The target is the mercuric resistance operon regulatory protein from Glaciecola punicea; the sequence shown may be only one domain of it.

Target sequence: MQIKQLASETGVGSYTIRYYEDIGLLPQARRSDIGYRRYNQYDVLSLNFIRRCKDLRMPLVAIKSLVAVQA

Starting binder, a 90-residue miniprotein: MIEMLLRILRDFYEAVKKEGPGAKEYADAVKELAKELRKIKDEKDDRDLLEVARDFFSKYIAKAERKNAPEIVKEELKEAKEKVEKILEQ

Predicted complex (target, then binder):
Amino acid sequence: MQIKQLASETGVGSYTIRYYEDIGLLPQARRSDIGYRRYNQYDVLSLNFIRRCKDLRMPLVAIKSLVAVQA
Amino acid sequence: MIEMLLRILRDFYEAVKKEGPGAKEYADAVKELAKELRKIKDEKDDRDLLEVARDFFSKYIAKAERKNAPEIVKEELKEAKEKVEKILEQ
């Protein structure tokens, strides 16, 4: 799925998704042949979890430790 | 609710920590979750903490399936999520 669909499914804005990639909260998205970001169901679950943590005002350091980014 | 949740996390940790290298990261992740939930449990509604745990387990179930984690890890993750969901149904 592309970033707009990921945003719609998670309620996390596309700008915020890109910001999370930039700061290492999410892994860098894979790209299509023409350069569009590609996301999967694991990205949906990660964002749902991150959003809940942010809603409880968990500090970024704590959220990073719980998300444990890997390929 | 929070006491039941923390017991679920502890039981998962105890069941999984013994299962060798492929299980260690899941045990460590749940231990970290328990640590962070304890920091905020007196300030937040218990239902909100349970929802965090449900989403945590959903994420780690998907990871365990993608990474072909040991069967015991996958079983314990699913069982823990189910227990959390049952509490949320109250």
């Amino acid at each position: 799925m592309q970033i707009k669909q990921l945003a719609s499914e998670t309620g996390v804005g596309s700008y915020t998704i890109r910001y999370y990639e930039d700061i290492g909260l999410l892994p860098q998205a894979r790209r299509s042949d023409i350069g569009y970001r590609r996301y999967n169901q694991y990205d949906v679950l990660s964002l749902n979890f991150i959003r809940r943590c942010k809603d409880l005002r968990m500090p970024l350091v704590a959220i990073k430790s719980l998300v444990a980014v890997q390929a | 609710m929070i006491e039941m949740l923390l017991r679920i996390l502890r039981d998962f940790y105890e069941a999984v920590k013994k299962e060798g290298p492929g299980a260690k990261e899941y045990a460590d992740a749940v231990k970290e979750l328990a640590k962070e939930l304890r920091k905020i449990k007196d300030e937040k509604d218990d239902r909100d903490l349970l929802e965090v745990a449900r989403d945590f387990f959903s994420k780690y179930i998907a990871k365990a399936e993608r990474k072909n984690a040991p069967e015991i890890v996958k079983e314990e993750l699913k069982e823990a999520k189910e227990k959390v969901e049952k509490i949320l149904e109250q």

Every structure, contact and effect on binding described here is presumably a reasonable guess from a structure prediction model, not something measured.

## Trial 1: R54Q and K67A

The first working design was the starting binder itself. Two positively charged residues on its third helix were replaced. R54 sat close to the target's R52, positive charge facing positive charge. K67, further along the same helix, used its side chain to hydrogen-bond to the backbone of the target's A71. R54Q kept a polar side chain but removed the charge, while K67A cut the side chain back to a methyl group.

The R54Q, K67A variant was built from the working design. Toward the target, it was predicted to be neither stronger nor weaker, so neither substitution was kept.

Neither new residue made a steady contact with the target. Relieving the repulsion at R52 may have offset the lost hydrogen bond at A71, but the pair was tested together, so this is only a possibility.

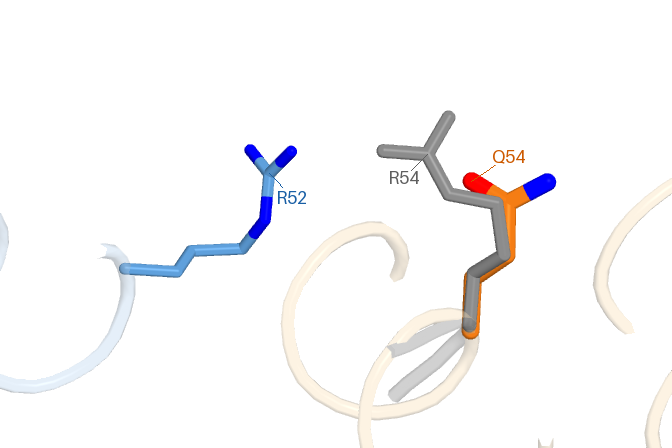
Close-up of R54Q beside the target's R52, with the old side chain in gray, the new one in orange and the target's residues in blue. Only one of the repeated predictions is pictured each time, with dashes for its possible hydrogen bonds; the discussion ignores those that don't recur across predictions.

## Trial 2: I40K and V52A

I40, on the binder's second helix, made only slight contact with the target's L56 and M58. V52, on the third helix, lay against the target's R52 and L56. I40K exchanged a greasy side chain for a long, charged one; V52A trimmed a small side chain to a smaller one.

Binding to the target under I40K and V52A was predicted to be improved. Both substitutions were carried forward.

K40 now hydrogen-bonded through its side chain to the backbone of the target's L56 and R57, and also lay against M58. A52 kept only light contact with F49, R52 and L56. Nearby, the binder's L33 gained contact with F49, L49 with L56, and K59 with L45. The new hydrogen bonds probably helped, though the trial cannot separate them from the effect of the smaller residue at 52.

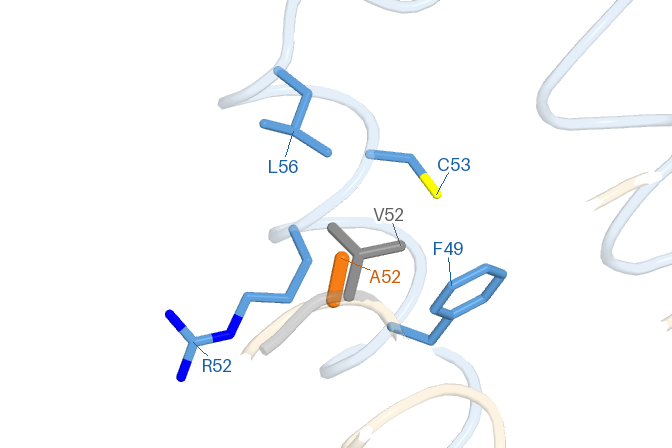
Close-up of V52A among the target's F49, R52, C53 and L56.

## Trial 3: E36A and D55Q

E36, on the second helix, touched the target's M58, A62 and L66. D55, on the third, rested against F49 and R52 and formed a salt bridge with R52. E36A removed most of a side chain along with its charge. D55Q kept a polar group but gave up the negative charge.

The binder bearing E36A and D55Q was expected to stick to the target worse than the working design, which therefore stayed unchanged.

A36 reached only M58. Q55 still touched F49 and R52, but without the salt bridge. The binder's E32 also lost its contacts with S65 and L66. Losing a negative charge opposite the positive R52 is a likely part of the cost, alongside the lost contacts around position 36.

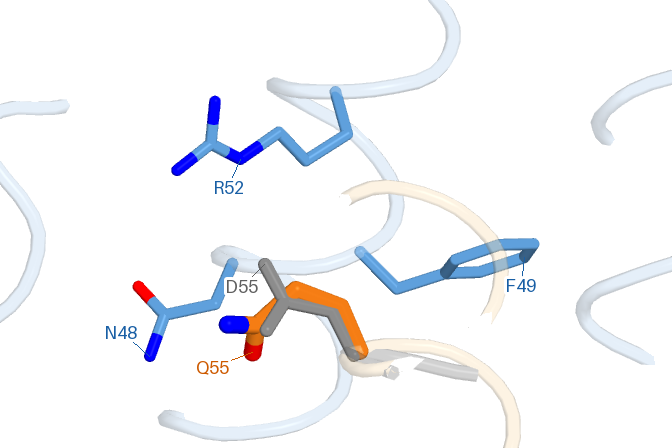
Close-up of D55Q near the target's N48, F49 and R52.

## Trial 4: S58I, K59T and A62Y

These three positions lie close together on the third helix. S58 made slight contact with the target's L45, and A62 did the same with Y42 and L45. K59 was much busier: it touched Y42, L45, S46, F49 and V67, and hydrogen-bonded to Y42. The substitutions enlarged the two small residues and shortened the long one.

Judged against the working design, the S58I, K59T, A62Y variant's hold on the target was modelled as much looser. None of the three was kept.

I58 settled against L45, and Y62 reached Q41, Y42 and L45. T59, however, kept only Y42 and a hydrogen bond to the backbone of L45. The short threonine probably could not replace the broad contact of lysine, and the added bulk on either side did not make up for it.

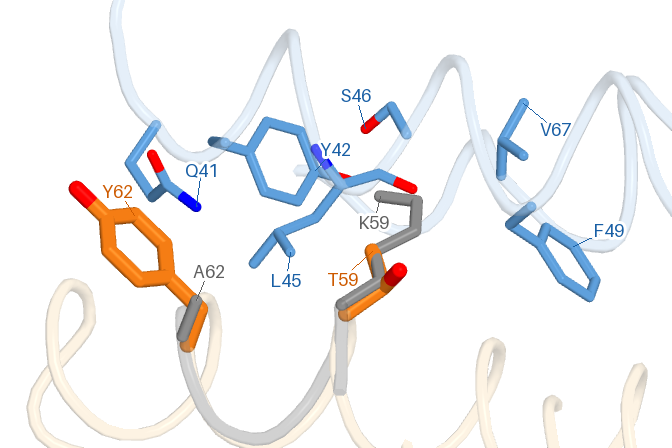
Close-up of K59T and A62Y with the target's Q41, Y42, L45, S46, F49 and V67.

## Trial 5: K44H and D55K

K44, in the loop between the second and third helices, lay against the target's L56 with its positive charge close to that of R57. D55 still held its salt bridge with R52. K44H brought in a smaller, aromatic ring; D55K reversed the charge facing R52.

K44H and D55K vs. the working design (predicted binding): a large advantage to the working design, which was retained.

The model did not settle on a trustworthy arrangement for this variant, so its new contacts cannot be read. A lysine facing R52 would be expected to repel it, which may be why the complex was no longer predicted with confidence.

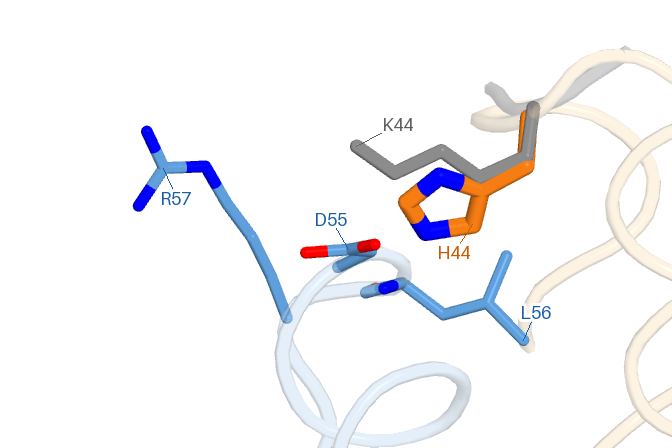
Close-up of K44H, with the variant laid onto the earlier design's pose, near the target's D55, L56 and R57.

## Trial 6: K44F and E51L

The loop residue K44 was changed again, this time to a large aromatic. With it went E51, on the third helix, which touched the target's R52 and formed a salt bridge with it. E51L replaced that acid with a neutral, greasy side chain.

The K44F, E51L variant was built from the working design. Toward the target, it was predicted to be the stronger binder, and both substitutions joined the working design.

F44 lay against both L56 and R57, while L51 still touched R52 without a salt bridge. Swapping a positive charge near R57 for an aromatic ring probably helped. D55 still paired with R52, which may be why losing the charge at 51 was tolerable.

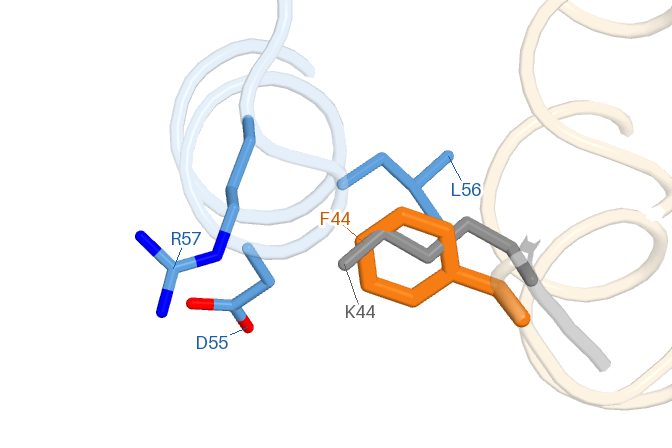
Close-up of K44F beside the target's D55, L56 and R57.

## Trial 7: D55W and K59W

Two central residues of the third helix were both changed to tryptophan, the largest side chain. D55 paired with the target's R52 and touched F49. K59 touched Y42, L45, S46, F49 and V67, and hydrogen-bonded to Y42, S46 and the backbone of V67.

Binding to the target under D55W and K59W was predicted to be badly impaired. Neither tryptophan was kept.

W55 spread over L45, N48, F49 and R52, and W59 kept all of its predecessor's neighbors, though only the hydrogen bond to Y42. Meanwhile L33 lost L66, and Y60 lost its hydrogen bond to the backbone of L66. More surface touched did not mean a better score here; the missing salt bridge and the disturbed neighbors are the likelier explanation.

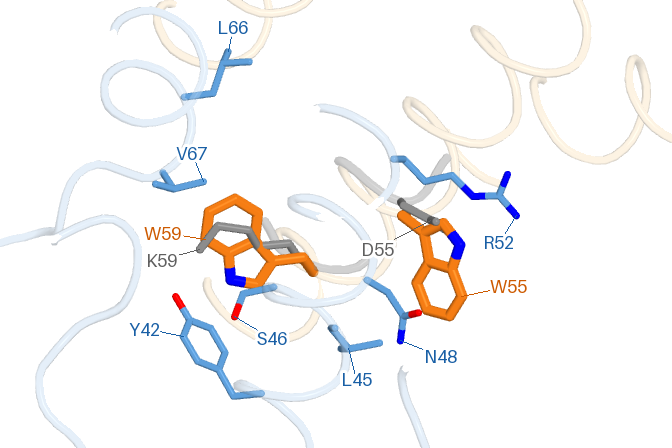
Close-up of K59W and D55W with the target's Y42, L45, S46, N48, R52, L66 and V67.

## Trial 8: E36Y and Y60H

E36 now touched the target's M58 and A62. Y60, on the third helix, used its side chain to hydrogen-bond to the backbone of L66. E36Y replaced an acid with a large aromatic; Y60H replaced one ring with a smaller, more polar one.

The binder bearing E36Y and Y60H was expected to stick to the target worse than the working design, so both positions stayed as they were.

Y36 held M58 and A62 and added P59, while H60 kept the hydrogen bond to L66. Only K59's contact with F49 disappeared. The contacts give little explanation for the decline.

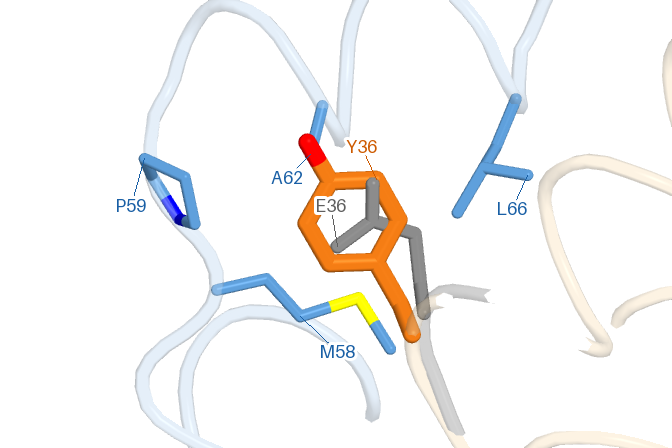
Close-up of E36Y near the target's M58, P59, A62 and L66.

## Trial 9: L33F and K40Y

L33, on the second helix, sat against the target's F49 and L66. K40, one of the residues introduced earlier, hydrogen-bonded to the backbone of L56 and R57 and touched M58. Both were changed to larger aromatics.

Judged against the working design, the L33F, K40Y variant's hold on the target was modelled as much looser. L33 and K40 remained.

F33 touched the same two residues as the leucine. Y40 touched M58 and P59 but made neither hydrogen bond. That loss is a probable contributor, though the extra bulk at 33 may have mattered too.

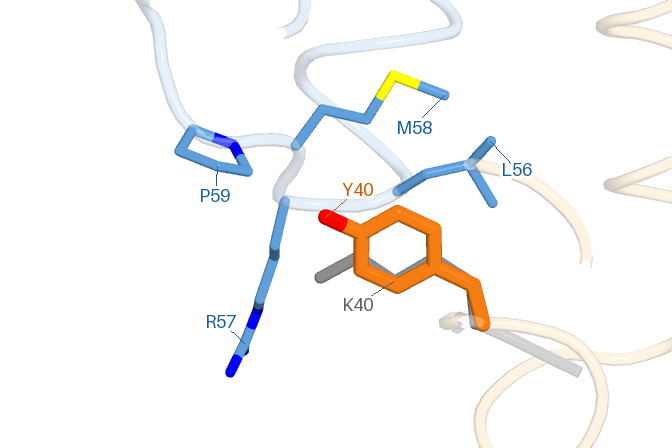
Close-up of K40Y beside the target's L56, R57, M58 and P59.

## Trial 10: D48E, L49R and K59F

All three positions are on the third helix. D48 made slight contact with the target's L56, and L49 rested against the same residue. K59 combined wide contact with hydrogen bonds to Y42, S46 and the backbone of V67. D48E lengthened an acid, L49R turned a greasy residue into a charged one, and K59F gave up a charge for an aromatic ring.

D48E, L49R and K59F vs. the working design (predicted binding): a tie. None of them was adopted.

F59 touched all five of the lysine's neighbors, without its hydrogen bonds. R49 kept only a slight hold on L56, and K40 lost its contact with M58 and its hydrogen bond to L56. The ring's broad contact may have balanced these losses, but the three effects cannot be separated.

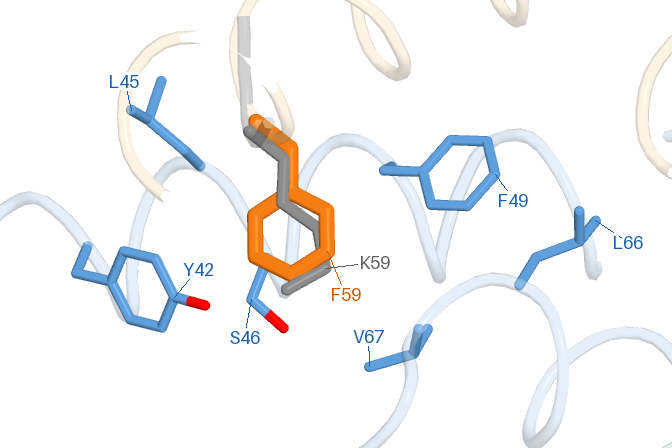
Close-up of K59F with the target's Y42, L45, S46, F49, L66 and V67.

## Trial 11: F56L and K59A

F56, on the third helix, lay against the target's F49. K59 was once more the well-connected lysine. F56L replaced a ring with a smaller greasy side chain, and K59A removed nearly all of the side chain at 59.

The F56L, K59A variant was built from the working design. Toward the target, it was predicted to be the weaker binder, and it was set aside.

L56 touched F49 and L66, but A59 reached only Y42 and L45. New contacts formed elsewhere, including hydrogen bonds from the binder's E25 to the backbone of Q70 and A71. They did not compensate, probably because alanine is too small to fill the space at 59.

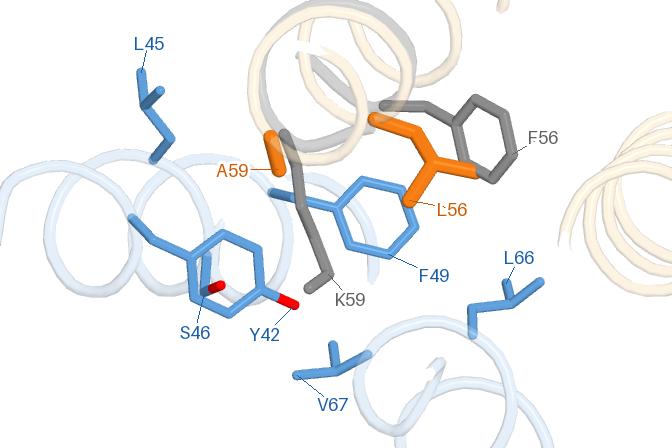
Close-up of K59A and F56L with the target's Y42, L45, S46, F49, L66 and V67.

## Trial 12: L33V, E36Q and A62Y

L33 touched the target's F49 and L66, E36 touched M58 and A62, and A62 on the binder's third helix made slight contact with Y42 and L45. The substitutions slightly shortened the first, neutralized the second at nearly equal size, and greatly enlarged the third.

Binding to the target under L33V, E36Q and A62Y was predicted to be impaired. All three original residues stayed.

V33 and Q36 touched the same target residues as before. Y62 gained fuller contact with Q41, Y42 and L45, while the binder's R66 lost Y42. The contacts do not show which change was costly.

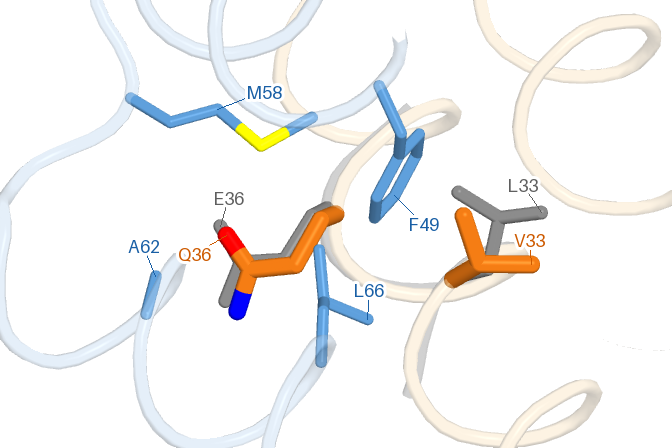
Close-up of E36Q and L33V near the target's F49, M58, A62 and L66.

## Trial 13: F44L, K59G and Y60F

F44 in the loop touched the target's L56 and R57. K59 made its usual wide contact, and Y60 held the backbone of L66 by a side-chain hydrogen bond. F44L removed a ring, K59G removed a whole side chain, and Y60F removed only a hydroxyl group.

The binder bearing F44L, K59G and Y60F was expected to stick to the target far worse than the working design, and nothing was carried over.

L44 lost R57, G59 had only slight contact with L45 and Q70, and F60 touched V69 and Q70 without the hydrogen bond. The gap left by glycine is a likely cause, probably compounded by the other losses.

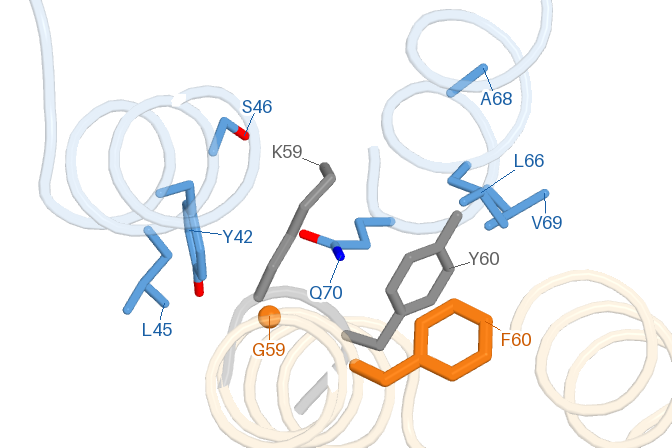
Close-up of K59G and Y60F with the target's Y42, L45, S46, L66, A68, V69 and Q70.

## Trial 14: L51Y and D55I

Both residues face the target's R52 from the third helix. L51 touched it; D55 touched it and F49, and formed the salt bridge. L51Y added a larger, aromatic side chain, and D55I replaced the acid with a greasy one.

Judged against the working design, the L51Y, D55I variant's hold on the target was modelled as much looser. L51 and D55 were kept.

No dependable arrangement emerged, so the new contacts are unknown. Isoleucine cannot pair with R52's charge, which is a reasonable suspect.

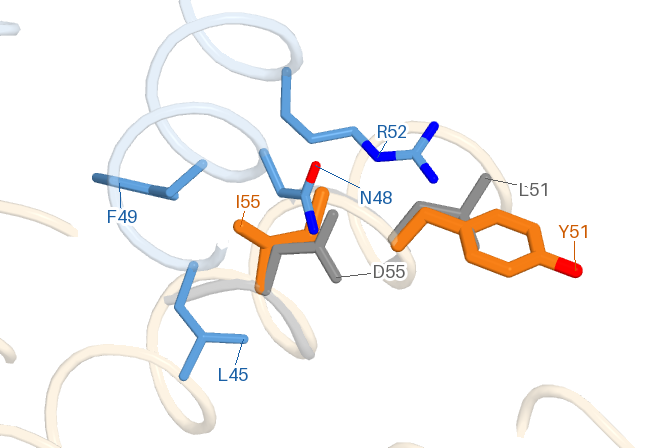
Close-up of D55I and L51Y, with the variant laid onto the earlier design's pose, near the target's L45, N48, F49 and R52.

## Trial 15: E36D and D48A

E36 touched the target's M58 and A62, and D48 made slight contact with L56. E36D kept the negative charge on a shorter side chain; D48A removed a charge.

E36D and D48A vs. the working design (predicted binding): a large advantage to the working design, which carried on unaltered.

Again the model gave no pose worth trusting. With such modest original contacts, the size of the drop is left unexplained.

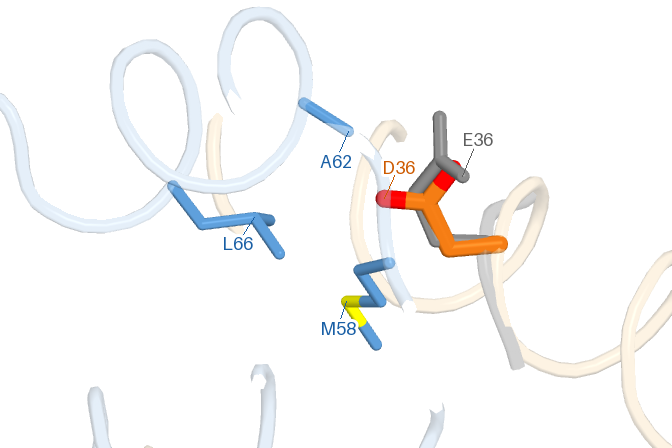
Close-up of E36D, with the variant laid onto the earlier design's pose, near the target's M58, A62 and L66.

## Trial 16: G22I, K59F and K63A

G22, on the second helix, had no steady contact with the target. K59 had its broad contacts and three hydrogen bonds, and K63, one helical turn further on, touched Y42. G22I added a greasy side chain, K59F brought back the aromatic ring, and K63A shortened a charged residue.

The G22I, K59F, K63A variant was built from the working design. Toward the target, it was predicted to be the stronger binder. All three substitutions were carried forward.

F59 kept Y42, L45, S46, F49 and V67 and added V69 and Q70. A63 touched Y42 and V69, Y26 gained V69, and K67 gained a hydrogen bond to the backbone of V69. I22 still had no steady contact. An aromatic ring suits this largely greasy patch, and the small neighbor at 63 may have left room for it.

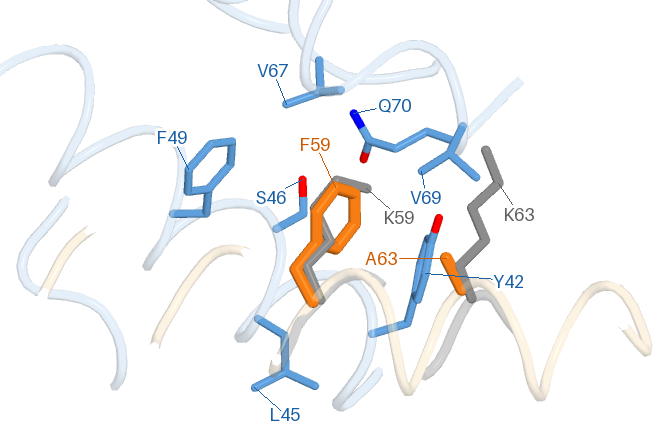
Close-up of K59F and K63A with the target's Y42, L45, S46, F49, V67, V69 and Q70.

## Trial 17: A52V and A63F

Two alanines introduced earlier were enlarged. A52 made slight contact with the target's F49, R52 and L56, and A63 touched Y42 and V69. A52V restored the starting residue, while A63F added a full aromatic ring.

Binding to the target under A52V and A63F was predicted to be impaired, so both alanines stayed.

V52 gained firmer contact with R52 and L56, and F63 added Q70. Yet Y26 lost V69, L33 lost F49, and E43 lost its salt bridge with R57. The extra bulk probably cost more at its neighbors than it gained locally.

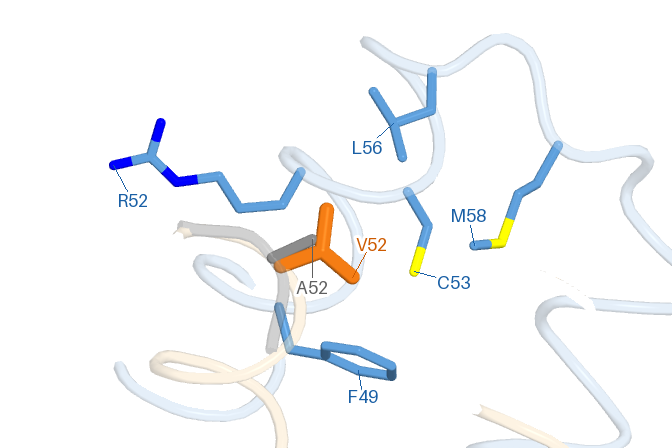
Close-up of A52V among the target's F49, R52, C53, L56 and M58.

## Trial 18: E36F, F59I and Y60Q

E36 touched the target's M58 and A62. F59 covered seven target residues, from Y42 to Q70. Y60 hydrogen-bonded to the backbone of L66 and touched V69. The substitutions put a ring at 36 and took one away from both 59 and 60.

The binder bearing E36F, F59I and Y60Q was expected to stick to the target far worse than the working design, which was left intact.

F36 touched the same residues as the glutamate. I59 lost V67, V69 and Q70, and Q60 had only slight contact with L66 and Q70. Isoleucine is smaller than phenylalanine and has no ring, so the lost coverage is a likely part of the decline.

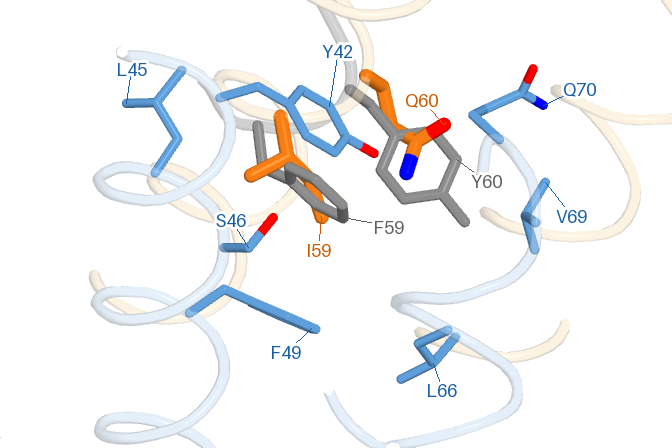
Close-up of F59I and Y60Q with the target's Y42, L45, S46, F49, L66, V69 and Q70.

## What this target wants from a binder

The best design was the one reached in trial 16, carrying G22I, I40K, K44F, E51L, V52A, K59F and K63A. It was predicted to bind far more strongly than the starting binder.

Final design: MIEMLLRILRDFYEAVKKEGPIAKEYADAVKELAKELRKKKDEFDDRDLLLAARDFFSFYIAAAERKNAPEIVKEELKEAKEKVEKILEQ

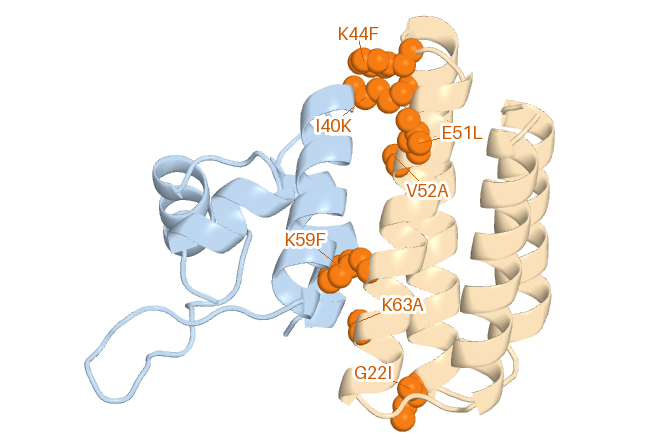
The whole final complex, with the target in pale blue, the binder in pale orange and the side chains that differ from the start shown as orange spheres.

Every trial changed at least two residues, so these lessons are what the predictions favor, not isolated effects.

The center of the interface is binder position 59, facing the target's Y42, L45, S46, F49 and V67. The predictions favor a side chain that covers this patch: lysine served, and phenylalanine appeared in a tie and then in an improvement. Threonine, alanine, glycine, isoleucine and tryptophan all appeared in weaker variants.

Position 55 favors aspartate, whose negative charge pairs with the target's R52. Glutamine, lysine, tryptophan and isoleucine all came with losses. At 51, leucine was acceptable while D55 remained.

Around the target's L56 to M58, the predictions favor lysine at 40, where its side chain can hydrogen-bond to the backbone, and phenylalanine at 44, against L56 and R57. Tyrosine at 40, and histidine or leucine at 44, came with large losses.

Y60 is best left alone: histidine, phenylalanine and glutamine all accompanied declines. So is E36, where five different replacements did, for reasons the contacts do not reveal. L33 also looks best unchanged, since neither a larger nor a smaller side chain came with a gain.

Finally, bulk should be added with care. Small residues at 52, 62 and 63 accompanied the better predictions, and larger ones there often gained contacts while the design as a whole was predicted to weaken. Counting new contacts is not enough; a substitution also has to leave its neighbors in place.